The surface this nanobody covers on YwaC, a GTP pyrophosphokinase from Bacillota, consists of a stretch of helix, the loop after it and a neighbouring strand. Every structure and binding outcome here comes from computer prediction, and none has been measured in an experiment.

Target: MDKLLVDEKDITLLKESEMLHGSYQEMVEMRLLYNAAIKQISTKLEILNEEFNVKNARNPIHHVEARLKSPQSIIKKLNLKSMDISITSAKQLNDIAGIRVVCGYLDDVYNIAEMLLMQTDIKLVKYQDYIKQPNFNGYRSLHLDIEVPVFLSDHIENVIVEVQIRTVAQDFWASLEHDIRYKSDKYIPQDICDDMLQSANEIAEIDLKMQETFKKIQNI

Starting nanobody: QVQLQESGGGLVQSGGSLRLSCAASRNILHPIEMGWYRQAPGNQRELVASITLLFDIEYVDSVKGRFTISRDIAENTVYLQMNSLNPEDTAVYYCKGRLRIRGRYYDYWGKGTQVTVSS

Modelled complex:
Amino acid sequence: MDKLLVDEKDITLLKESEMLHGSYQEMVEMRLLYNAAIKQISTKLEILNEEFNVKNARNPIHHVEARLKSPQSIIKKLNLKSMDISITSAKQLNDIAGIRVVCGYLDDVYNIAEMLLMQTDIKLVKYQDYIKQPNFNGYRSLHLDIEVPVFLSDHIENVIVEVQIRTVAQDFWASLEHDIRYKSDKYIPQDICDDMLQSANEIAEIDLKMQETFKKIQNI
Amino acid sequence: QVQLQESGGGLVQSGGSLRLSCAASRNILHPIEMGWYRQAPGNQRELVASITLLFDIEYVDSVKGRFTISRDIAENTVYLQMNSLNPEDTAVYYCKGRLRIRGRYYDYWGKGTQVTVSS
């Protein structure tokens, strides 16, 4: 056997390590660390969702999505911040690992955030409430950059994860706006931008109405 | 036992600035709300500023634009930056923390720190 069989996963990791000016081993360790942080936070969310259901006969969380930032996106962000392209520099970013929590009602978004921030092994790094103060385009979501300890066999690594908490309706708008912007990144007429903003505002009104209807039913 | 430790009070001339801080003792859970109240002699204790775990902030009207509350959740610490002080701000300033434990609320108060603003 003159050649080792190389797994497609190993080839991908090697290419990604080269893009970030690092070794294969550094890339493997980075992915281990950030995936471990994702697992820890996702497990906390699962437990909190189950506890809420036991007490209130419903789940506030609809679903959870997780991702790691692509090497291309890491390089772009490092360049925007005038940082060296390296795995060490990449670890300074807050959004290498991302978790999206999609909830039913607006109150669920804030209840989940409060329950997370009460956890004493979670350290809040950044808090941005785009629901109360939307972006210029109408984007609404709650963003938490949180740091969690990952307990490895012989040491602890502190890892930052970006957590986005939003309603199903907010996620609907955000997903479609993202698709429109990427397909039309060079030219989006102002009237279309205004239509998207109006749609965001109408969806926000529906979120409020659905929550008020739910509260009325609970008071019968 | 939760204990609140205030610091940063003192004597300052009108127009000056002070920064108050208040640390809660280490705890399994973080307070859901922390804030500052003040009491001048002969007056009722009044809210000055409060901040929740979700960074909802409230100020009494007389301090808006001059005072800024902030919070370090990990350190169980709340800060009050007081700018453009005037003699009417003279009072004992008390730190307050609120915990929620098994659905019940528990309020904790510091011993207070004196702030005196001279003419």

Numbering runs sequentially along each chain, with no antibody scheme. Of the residues discussed, those numbered 110 and above are the target's and the rest are the binder's.

At the start, CDR1 lies against the target's Met118 and Thr120, CDR2 spans the helix and strand, and CDR3 reaches Glu114. Each mutant is built from, and compared with, the best design so far, called the reference.

Problem: Is predicted binding worse or better with L54Y+D56W?

Solution: Much worse. In the reference's CDR2, Leu54 nestles among Tyr110, Ala113, Glu114 and Tyr127, while Asp56 forms a salt bridge with Lys132. The mutant has no reliable docked structure. Crowding by the rings and loss of the negative charge are both plausible causes.

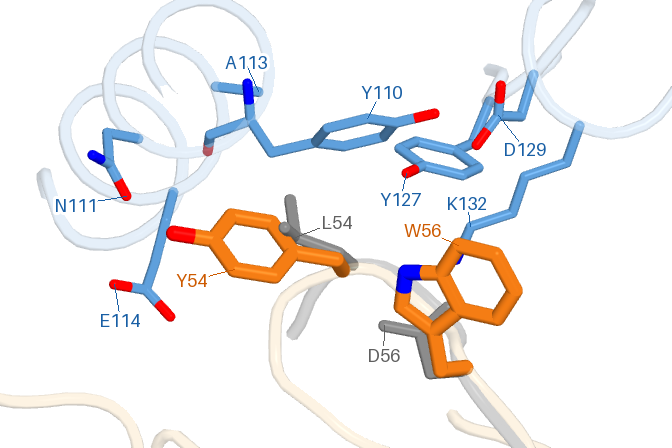
L54Y+D56W laid onto the reference pose near Tyr110, Tyr127 and Lys132, with old side chains gray, new ones orange and target residues blue. Throughout, dashed lines are the polar contacts of just the one model drawn; only those that persist from model to model count as bonds in the text.

Problem: The claim is that I32V+L53I is a better predicted binder than the reference. Agree or disagree?

Solution: Agree. Position 32 in CDR1 keeps its contact with Met118, position 53 in CDR2 keeps Leu117 and Met118, and both now also touch Glu114. These beta-branched side chains may fit the helix more closely, though their contributions cannot be separated here. This mutant becomes the reference.

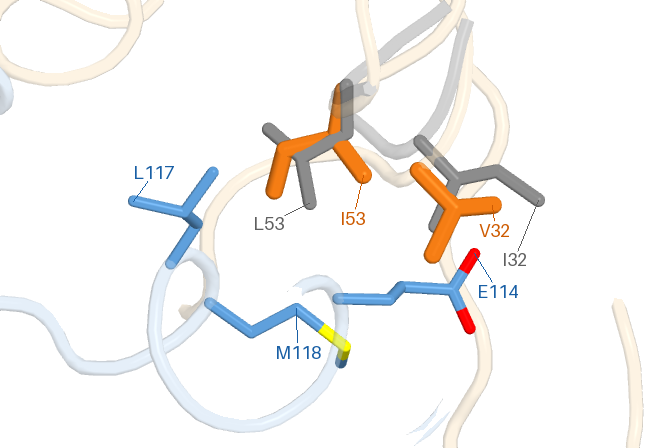
I32V+L53I beside Glu114, Leu117 and Met118.

Problem: Which way does computed affinity move with H30L?

Solution: Downward. His30 in CDR1 rests against Met118 and Thr120, whereas leucine only grazes Leu117 and Met118. A purely hydrophobic side chain seems a poor match for the polar spot where the helix runs into the loop.

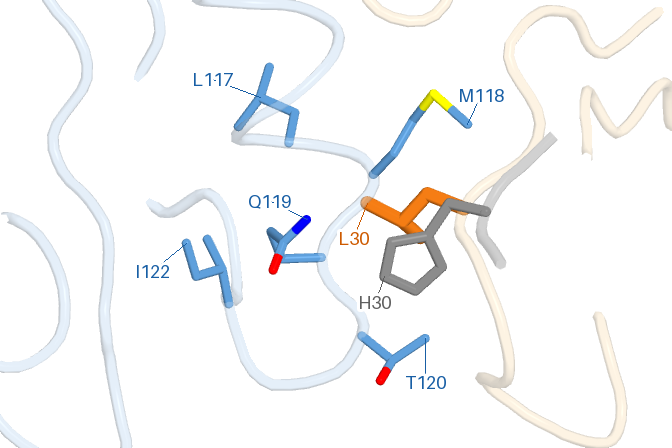
H30L near Leu117, Met118 and Thr120.

Problem: Does H30R+I101L make the modelled binder stick better?

Solution: Yes. Arg30 keeps histidine's contacts and adds hydrogen bonds to the backbone of Leu117, Gln119, Thr120 and Ile122. Arginine's long reach and multiple donors suit the exposed carbonyls at a helix end. Position 101 in CDR3 has no lasting target contact before or after, and Val32 slips off Glu114. Arginine is therefore the likelier source of the gain, though it is not tested alone. Both substitutions are kept.

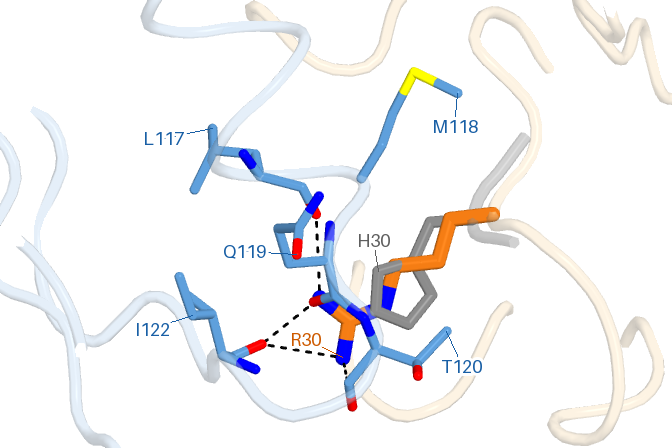
H30R beside Leu117, Gln119, Thr120 and Ile122.

Problem: Does I53V+R100H weaken or strengthen the predicted association?

Solution: It weakens it greatly, leaving no convincing placement on the target. Ile53 lies across Glu114, Leu117 and Met118 in the reference, and Arg100 in CDR3 pairs with Glu114. Valine offers less packing surface, and histidine is shorter than arginine and mostly uncharged, so either could be responsible.

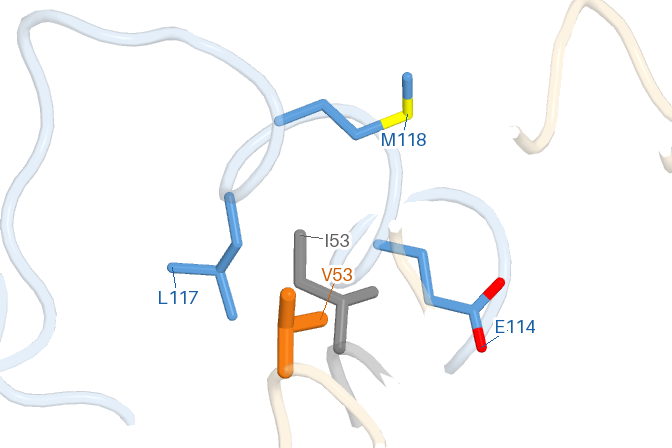
I53V near Glu114, Leu117 and Met118.

Problem: Is modelled binding worse or better with I28T?

Solution: Neither; it is about the same. Isoleucine and threonine at this CDR1 position both just brush Thr120, so polarity probably matters little here. The reference keeps Ile28.

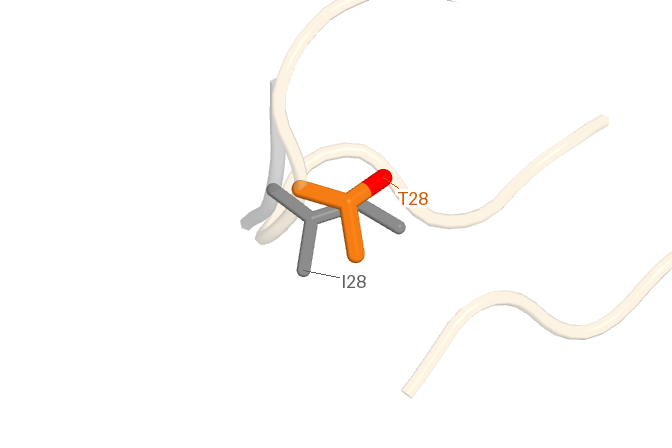
I28T, with no target residue close enough to be drawn.

Problem: Suppose someone claims that P31L beats the reference in predicted binding. Agree or disagree?

Solution: Agree, although the contacts do not explain it: neither residue touches the target consistently. Removing proline's backbone constraint next to Arg30 might let CDR1 settle more comfortably, but that is a guess. Leu31 joins the reference.

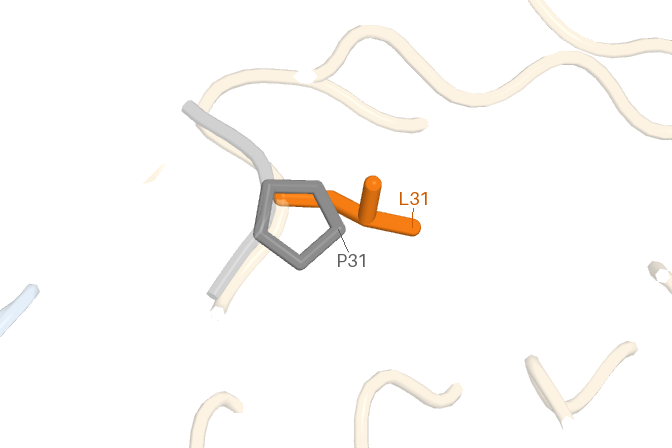
P31L, with no target residue close enough to be drawn.

Problem: In which direction does I53R+L54W move the expected affinity?

Solution: Sharply downward, and no dependable pose emerges. In the reference, Ile53 and Leu54 press against the helix, and the backbone of Leu54 hydrogen-bonds to Tyr127. Arginine brings charge to a largely hydrophobic patch and tryptophan adds considerable bulk, either of which could disrupt the fit.

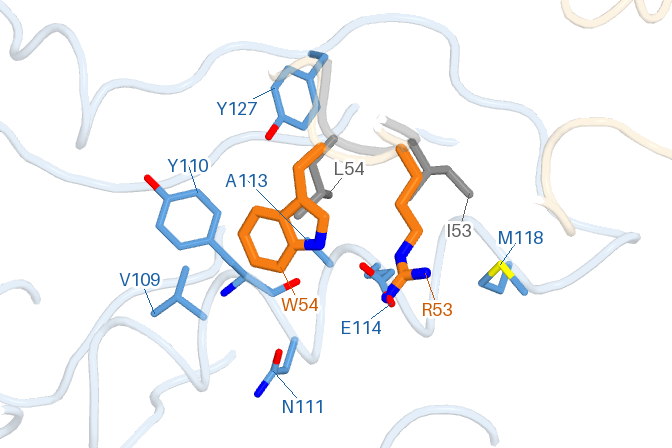
I53R+L54W laid onto the reference pose near Tyr110, Ala113, Glu114 and Met118.

Problem: Is I53L+F55L predicted to make the binder hold on better?

Solution: No, it does far worse. Position 53 loses Glu114. Phe55 in CDR2 lies against Leu124 and Tyr127, but Leu55 gives up that packing and makes a backbone hydrogen bond to Tyr127. Leu54 also shifts from Ala113 and Glu114 to Leu117. New contacts from Val32 to Glu114 and from Arg100 to Asn111 do not compensate. The flat ring may help seat CDR2 on the strand.

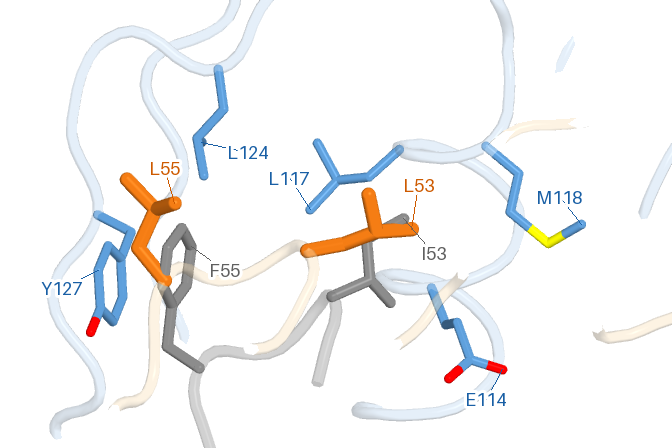
I53L+F55L beside Glu114, Leu117, Leu124 and Tyr127.

Problem: Does I28E+R30V weaken or strengthen the computed association?

Solution: It weakens it severely. Glu28 skims Thr120 much as isoleucine does. Val30 retains only Met118, losing Thr120 and all of arginine's hydrogen bonds to the target backbone. That loss is the likelier cause, although the new negative charge may contribute.

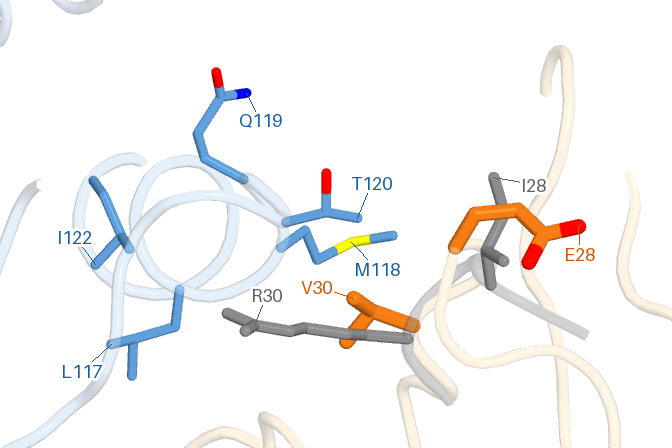
I28E+R30V near Leu117, Met118, Thr120 and Ile122.

Problem: Does predicted binding come out worse or better with R30A+L54F?

Solution: Far worse, with no trustworthy pose to inspect. Alanine cannot replace Arg30's hydrogen bonds, and phenylalanine may be too large for Leu54's place beside Tyr110 and Ala113. Every aromatic tried at 54 fares badly, but each comes with a second substitution.

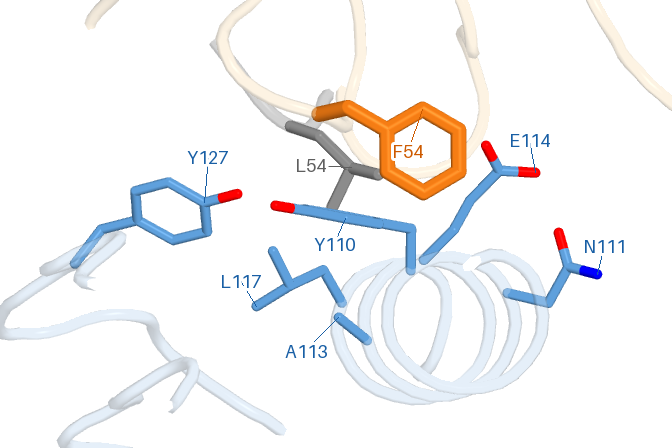
L54F laid onto the reference pose near Tyr110, Ala113, Glu114 and Tyr127.

Problem: The next claim is that L54V is the better computed binder. Agree or disagree?

Solution: Disagree; it is about equal. Valine preserves the packing against Tyr110, Ala113 and Glu114 and the backbone hydrogen bond to Tyr127. A smaller aliphatic residue apparently suffices. The reference keeps Leu54.

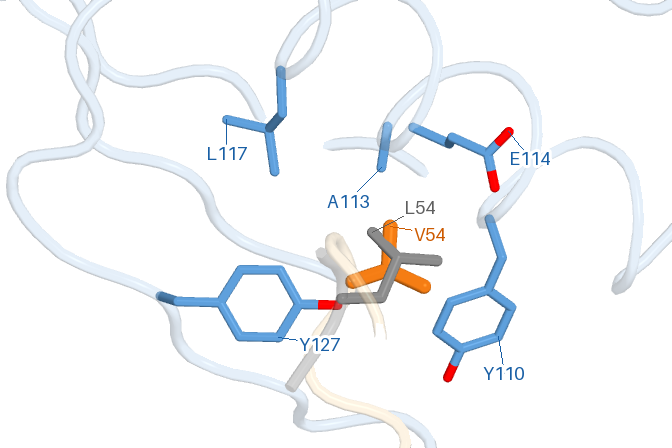
L54V among Tyr110, Ala113, Glu114 and Tyr127.

Problem: Where does the modelled affinity go with I28L+V32K?

Solution: It stays roughly put. Leu28 loses the faint contact with Thr120. Lys32 leaves Met118 to pack against Glu114 and form a salt bridge with it, while Arg100 loses its own bridge to that residue. One ion pair seems simply to replace another, and neither substitution is kept.

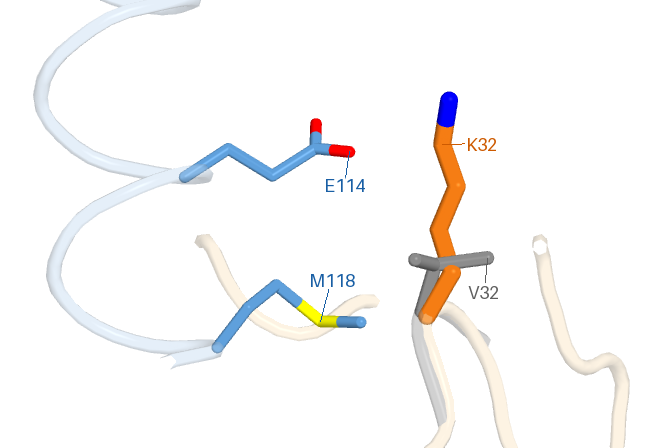
V32K beside Glu114 and Met118.

Problem: Should we expect L54N+F55Y to make the binder stick better?

Solution: No, predicted binding is much worse. Asn54 hydrogen-bonds to the backbone of Tyr110 and keeps its links to Glu114 and Tyr127, but no longer packs against Tyr110 or Ala113. Tyr55 keeps phenylalanine's contacts. The new hydrogen bond may not repay the lost hydrophobic packing, though a cost from tyrosine's hydroxyl cannot be excluded.

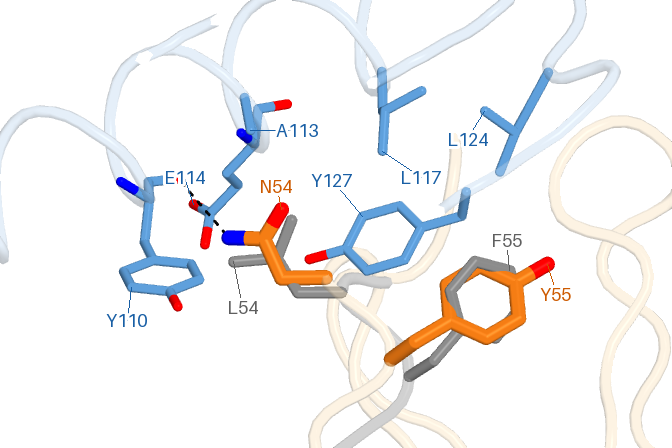
L54N+F55Y near Tyr110, Ala113, Leu124 and Tyr127.

Problem: Does R30M+I53L weaken or strengthen the modelled association?

Solution: It weakens it greatly, and the complex cannot be placed with confidence. Methionine is long but lacks arginine's donors for the target backbone, while leucine changes the shape lying against Glu114, Leu117 and Met118. Both may contribute.

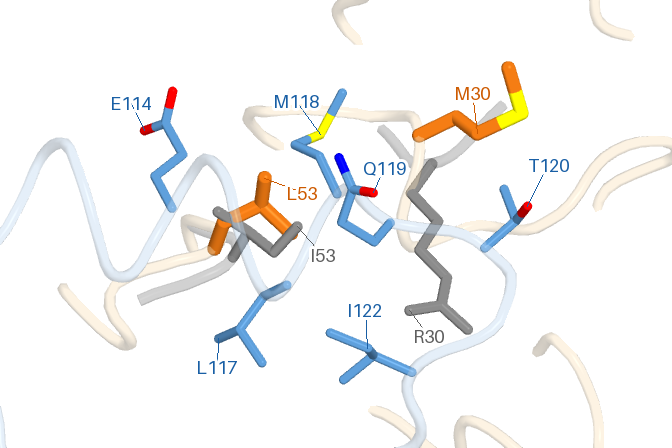
R30M+I53L laid onto the reference pose near Glu114, Leu117, Met118 and Thr120.

Problem: Is predicted binding worse or better with I53L alone?

Solution: Worse. Leu53 keeps Glu114 and Met118 but loses Leu117, and a new contact between Leu54 and Tyr127 does not make up for it. Isoleucine's branching appears to span this helix better. The drop is smaller than with F55L or R30M alongside, suggesting that each of those adds its own cost.

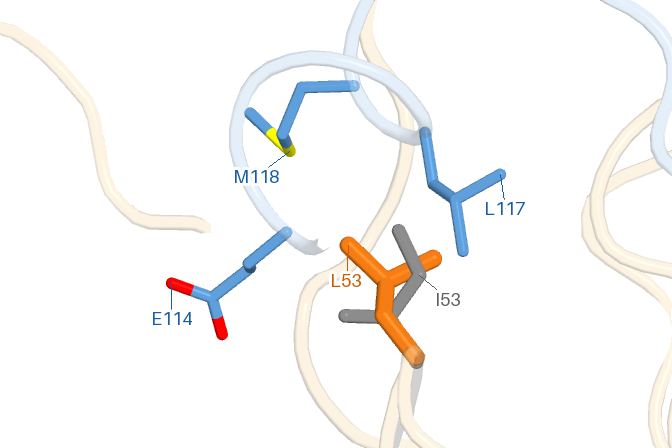
I53L beside Glu114, Leu117 and Met118.

The best design overall carries H30R+P31L+I32V+L53I+I101L. It is predicted to bind far better than the starting nanobody, with moderate confidence in the modelled interface.

Final nanobody: QVQLQESGGGLVQSGGSLRLSCAASRNILRLVEMGWYRQAPGNQRELVASITILFDIEYVDSVKGRFTISRDIAENTVYLQMNSLNPEDTAVYYCKGRLRLRGRYYDYWGKGTQVTVSS

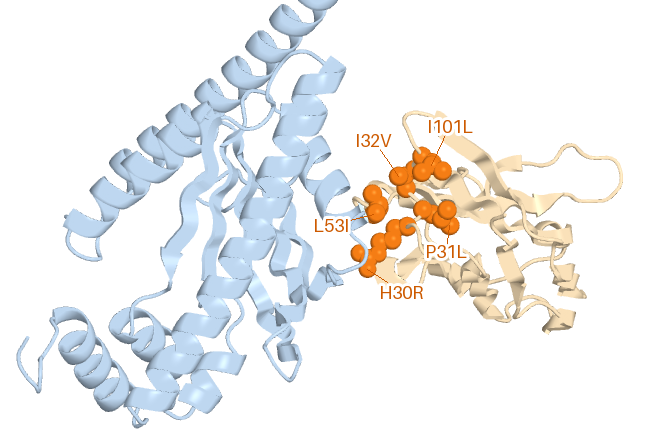
The final complex, with the target pale blue, the binder pale orange and side chains that differ from the start as orange spheres.

For this target, the predictions favor arginine at binder position 30, donating hydrogen bonds to the backbone where the helix ends. They also favor a hydrophobic run in CDR2: isoleucine at 53 across Glu114, Leu117 and Met118, leucine or valine at 54 beside Tyr110 and Ala113, and phenylalanine at 55 against Leu124 and Tyr127. Val32 covers Met118, and leucine is preferred to proline at 31 despite making no steady contact.

The salt bridges from Asp56 to Lys132 and from Arg100 to Glu114 look worth keeping, though neither is tested alone and Lys32 can apparently take over the latter. Position 28 seems tolerant. The predictions argue against nonpolar residues at 30 and leucine at 53 and, on the weaker evidence of paired substitutions, against valine or arginine at 53, aromatic or polar residues at 54, and losing the ring at 55.